# Side-chain changes in a minibinder against an AcrR-family regulator

The target was a bacterial DNA-binding transcriptional regulator of the AcrR family.

Target sequence: MGRPREFDDTAAVDAAMEVFWRKGYEATTTQDLCDSTGLGRGSLYNAFGSKRGLYEAALRRYSVVGPQGQLEILERPGSVKERLRALMVWCVDVDMADPERKGCLAINAAVDASGRTSEIAELAHKQFVRLEQTICHLMAVGQSTGELSTERSPLQAARFFQSAYYGLRVLGKVTDDRAALLDVIEGTLSAL

Starting minibinder: MKTLEEIAREIALEYAKENGLTPINNQTYEYTYELDGEEYALFTFPFKKDGKIYIVSVRLPLER

All structures and binding outcomes here were predicted from computed models of the interface, not measured.

## E34D

The binder bearing E34D was predicted to fall far short of the starting design, which remained the parent. Glu34, on the binder's first strand, had only grazed target Arg130, and with the shorter Asp the model found no reliable way to dock the binder. So faint a contact hardly explained the loss.

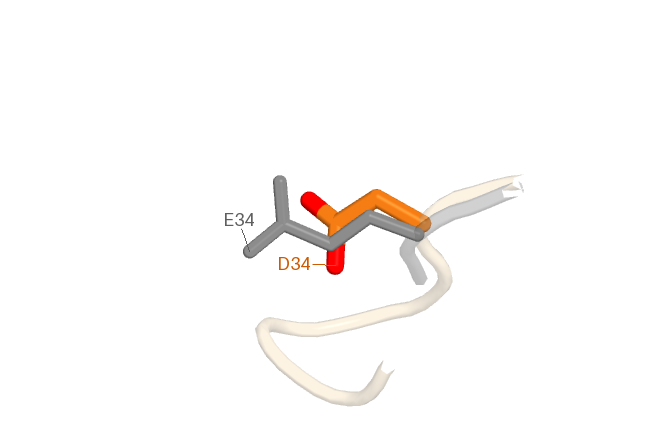
E34D overlaid on the parent's pose, with the old side chain gray and the new one orange; target residues are blue in these close-ups, but none is near enough to appear here. These views use one predicted model apiece and draw its polar contacts as dashes; a bond that most other predictions lack is treated as absent in the text.

## E30D+E34D

Per the model, E30D+E34D probably lowered affinity sharply, so the parent stayed. Binder position 30, also on the first strand, brushed target His137 as either Glu or Asp, while Asp34 made a backbone hydrogen bond to target Arg130. Since E34D had fared badly alone, this mutant said little about E30D.

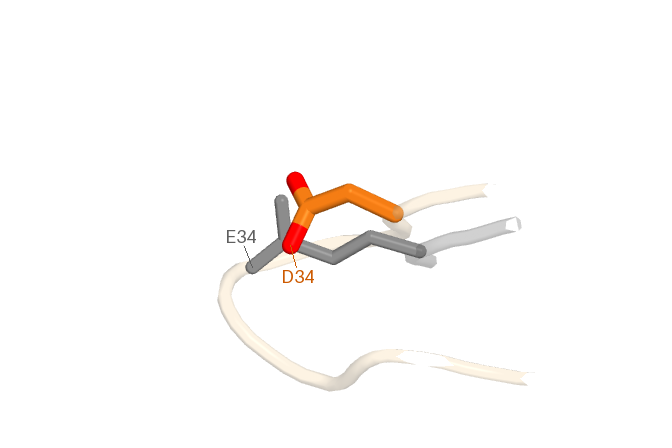
The E34D change in the double mutant, with no target residue near enough to draw.

## L42V+Y54F

Compared with the parent, the binder carrying L42V+Y54F showed a predicted gain in affinity and became the new parent. On the second strand, Leu42 had packed against target Glu75, whereas the smaller Val only skimmed Glu75 and His137. On the third strand, Tyr54 had rested on target Gly78, and Phe covered Pro77 as well.

Elsewhere, binder Tyr31 gained a hydrogen bond to target Thr134 and lost its packing on Gln133, and binder Leu35 picked up target Pro67. A nonpolar ring plausibly suited the Pro77–Gly78 loop, but neither change was tested alone, so neither could take the credit.

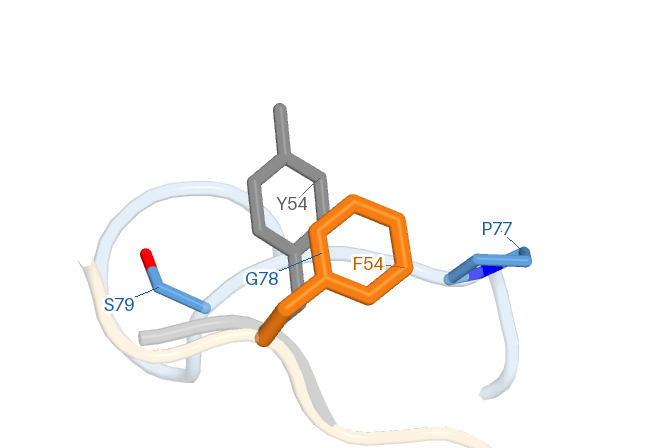
Y54F beside target Pro77, Gly78 and Ser79.

## R59N

With R59N, the modelled association deteriorated severely, and the change was dropped. Arg59, on the binder's third strand, had packed against target Glu75 and formed a salt bridge with it. The mutant had no credible bound structure, perhaps because Asn lacked both the charge and the reach for that pairing.

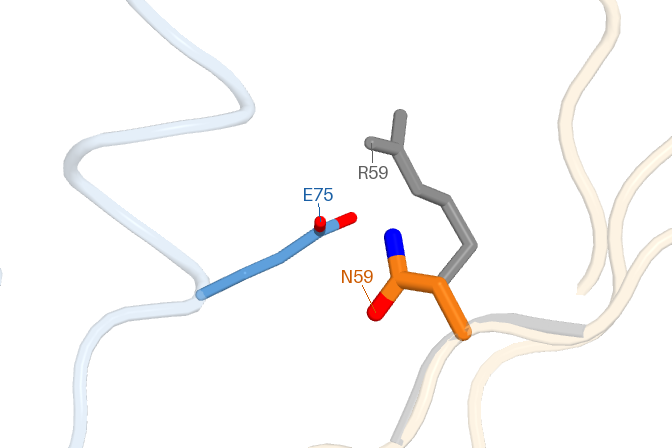
R59N overlaid on the parent's pose, near target Glu75.

## L35F

The binder bearing L35F underperformed the parent in the prediction and was set aside. Leu35, on the first strand, had lain against target Val64 and Pro67. Phe kept both and added Ser63 and Arg130, so touching more residues was no guarantee of a better fit. The flat, rigid ring may have matched this patch less well than Leu did.

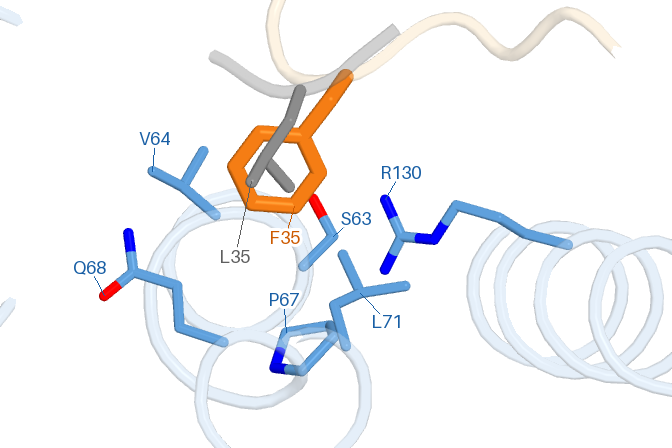
L35F among target Ser63, Val64, Pro67, Gln68, Leu71 and Arg130.

## Y31N

According to the model, Y31N probably left affinity about the same, and the parent was retained. On the binder's first strand, Tyr31 had packed on target Thr134 and His137 and hydrogen-bonded to Thr134. Asn preserved that bond and the His137 packing. Meanwhile, binder Val42 settled against target Glu75, and binder Leu35 lost target Pro67. An aromatic ring was apparently dispensable at position 31.

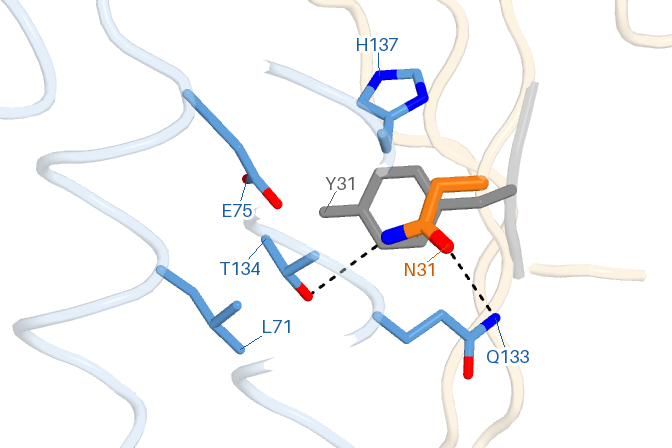
Y31N with target Leu71, Glu75, Gln133, Thr134 and His137.

## L35Y+S57A

Relative to the parent, L35Y+S57A brought a large predicted loss of affinity and was discarded. Binder Leu35 had covered target Val64 and Pro67, while Ser57, on the third strand, had packed on target Glu75 and hydrogen-bonded to Arg83. No dependable complex emerged for the mutant. Tyr put a ring where Phe had already hurt, and Ala removed a bonding hydroxyl, so either or both could have been responsible.

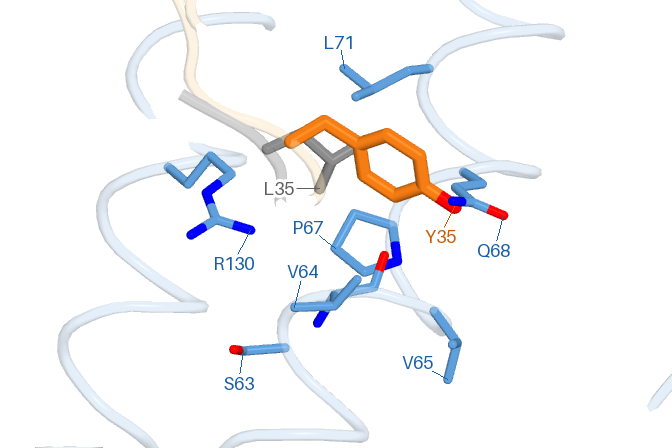
L35Y overlaid on the parent's pose, with target residues including Val64, Pro67 and Arg130.

## Y31T+E34Q

With Y31T+E34Q, the computed association seemed much weaker, leaving the parent in place. The changes replaced the binder ring that met target Thr134 and His137 and neutralized the Glu that grazed target Arg130. The model could not place this mutant with confidence. Earlier results made position 34 a suspect, but Thr31 was never tested separately.

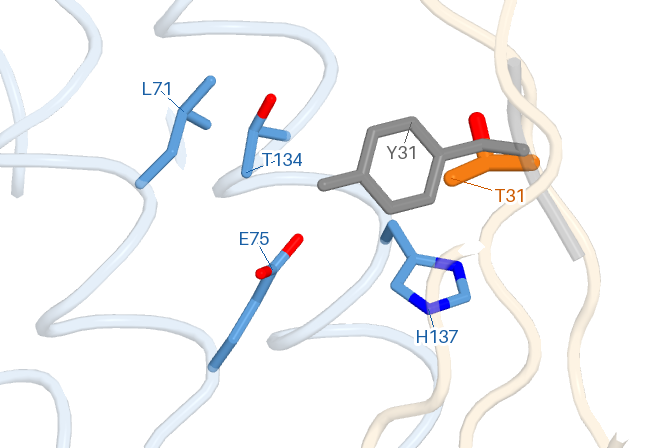
Y31T near target Leu71, Glu75, Thr134 and His137.

## S57Y

The binder bearing S57Y was predicted to do far worse than the parent and went no further. Ser57 had fitted against target Glu75 while hydrogen-bonding to Arg83, and its replacement yielded no convincing pose. Tyr also has a hydroxyl, but at the end of a bulky ring that probably could not fit the same space.

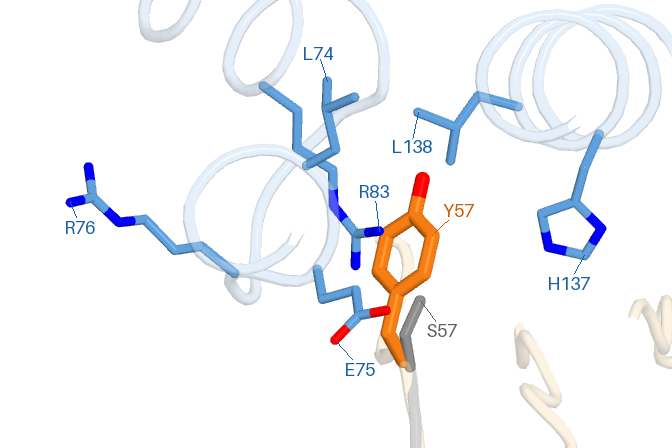
S57Y overlaid on the parent's pose, among target residues including Glu75, Arg83 and His137.

## E30L

Per the model, E30L probably cut affinity steeply, and it was not kept. Binder Glu30 had made only glancing contact with target His137, yet the Leu mutant could not be docked reliably. The contacts offered no clear reason.

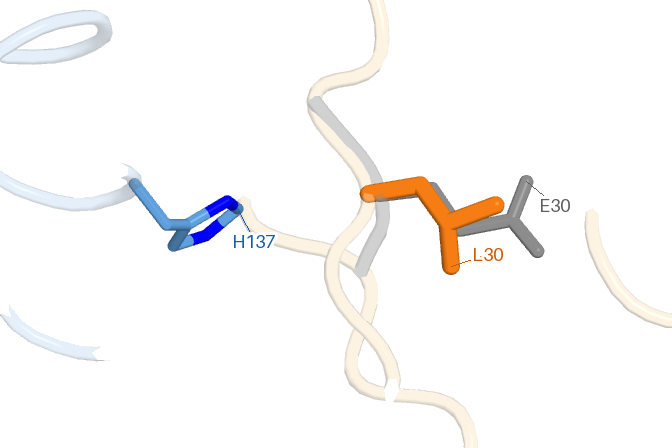
E30L overlaid on the parent's pose, beside target His137.

## Q27H

Against the parent, the binder carrying Q27H showed a large loss of predicted affinity and was also dropped. Gln27 sat in a binder loop with no consistent target contact, and the mutant's binding mode was unresolved. An effect on the loop's shape was possible, but the contacts did not explain the result.

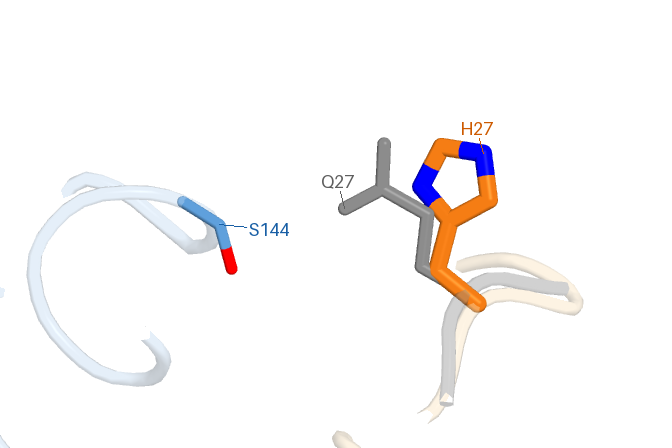
Q27H overlaid on the parent's pose, near target Ser144.

## I53P

With I53P, the modelled association improved, and this mutant became the parent. Ile53, on the binder's third strand, had packed on target Thr145, whereas Pro packed on Glu147 in the adjoining loop. The gain came despite losing the binder's Tyr31 hydrogen bond to Thr134, Leu35 contact with Pro67 and Arg59 salt bridge with Glu75. Proline restricts the backbone and may have favored a useful local shape, since the contacts alone did not account for the improvement.

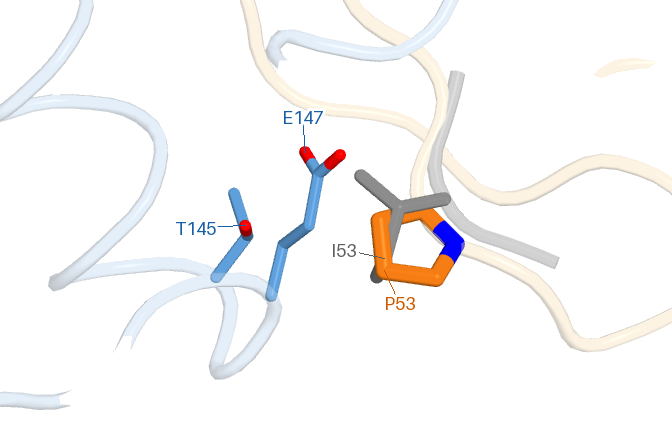
I53P beside target Thr145 and Glu147.

## Y31L

The binder bearing Y31L was predicted to outperform the parent and replaced it. By now, binder Tyr31 packed on target Thr134 and His137 without a hydrogen bond. Leu kept both contacts and added Gln133. Binder Tyr29 also gained packing on target Ala140, and the salt bridge from binder Arg59 to target Glu75 returned. A compact nonpolar side chain may have nestled better against this helix, though Asn had shown that a polar one was tolerable.

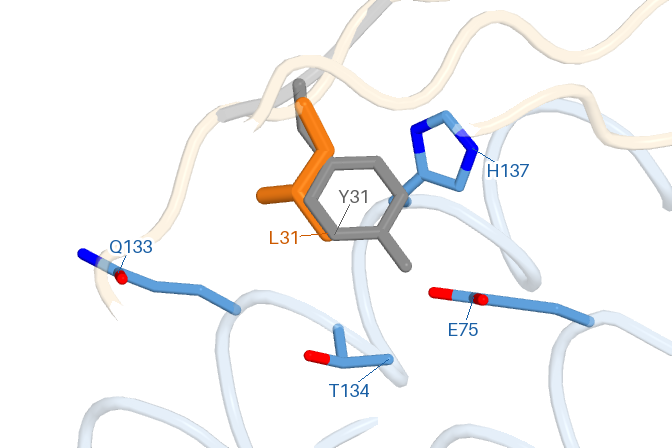
Y31L with target Glu75, Gln133, Thr134 and His137.

## Q27E+D36P

By the model's estimate, Q27E+D36P probably reduced affinity greatly, so the parent stood. Both positions lay in binder loops, where Gln27 now brushed target Ser144 and Asp36 packed on target Val64. The mutant gave no trustworthy complex. The new charge at 27 or the backbone constraint at 36 might have interfered, but their effects could not be separated.

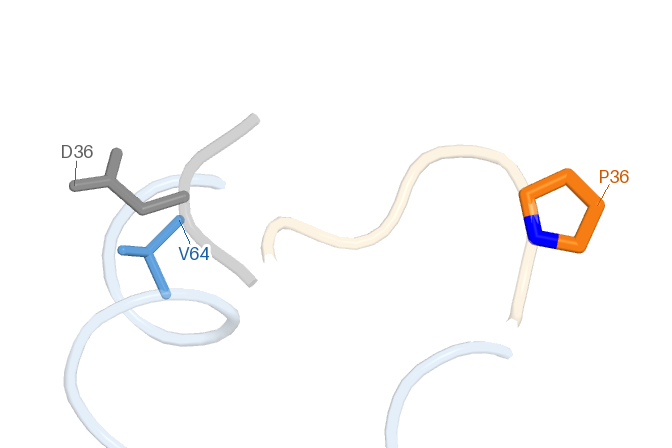
D36P overlaid on the parent's pose, beside target Val64.

## Y29F

Compared with the parent, the binder carrying Y29F showed essentially no change in predicted affinity, and Tyr was retained. Either ring, on the binder's first strand, packed on target Ala140, Val141 and Ser144. Phe lost the hydrogen bond to Ser144 at little apparent cost, suggesting that the packing mattered more.

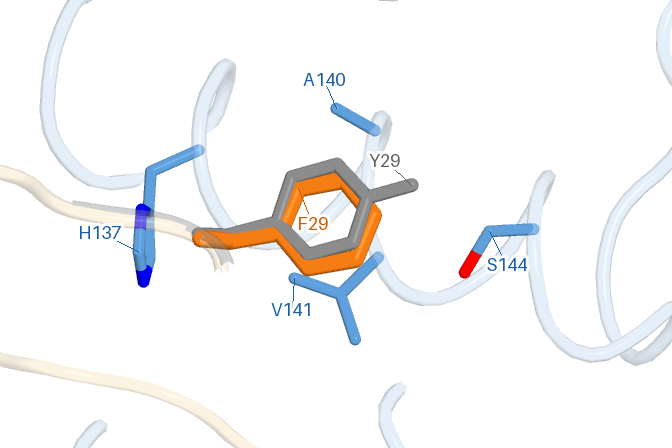
Y29F against target His137, Ala140, Val141 and Ser144.

## The resulting design and the target's preferences

The best design combined Y31L+L42V+I53P+Y54F. It had a confidently modelled interface and was predicted to bind far better than the starting minibinder.

Final sequence: MKTLEEIAREIALEYAKENGLTPINNQTYELTYELDGEEYAVFTFPFKKDGKPFIVSVRLPLER

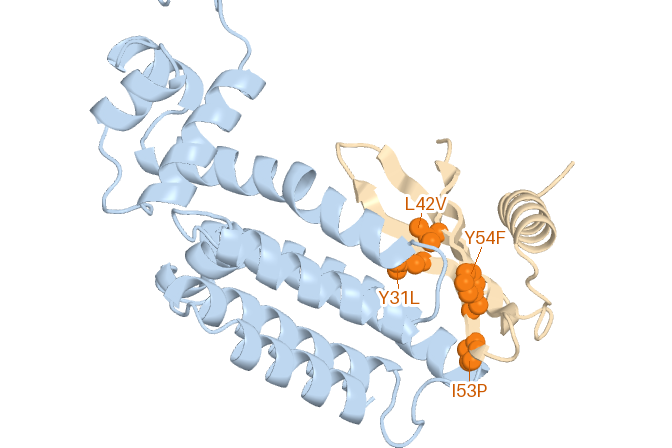
The final complex, with the target pale blue, the binder pale orange and the side chains that differ from the start as orange spheres.

The predictions favored nonpolar packing along the target helix from Gln133 to Ser144, with Leu at binder position 31 and either Tyr or Phe at 29. Near target Val64, they preferred Leu to Phe at binder position 35. Pro53 was favored beside target Glu147, while Phe54, over target Pro77 and Gly78, was supported only together with Val42.

Around target Glu75 and Arg83, the models favored a long, positive Arg at binder position 59 and a small, hydrogen-bonding Ser at 57. Other binder contacts persisted from start to finish but were never varied: Tyr15 packed on Pro77, Tyr33 hydrogen-bonded to Glu75, Thr44 hydrogen-bonded to His137, and the Ile55 backbone bonded to Gly78 and Arg83.

The predictions argued against bulk at binder position 57, a short neutral residue at 59 and rings at 35. They also favored leaving binder Gln27, Glu30 and Glu34 alone: these hardly touched the target, yet every mutant that altered one was predicted to bind far worse.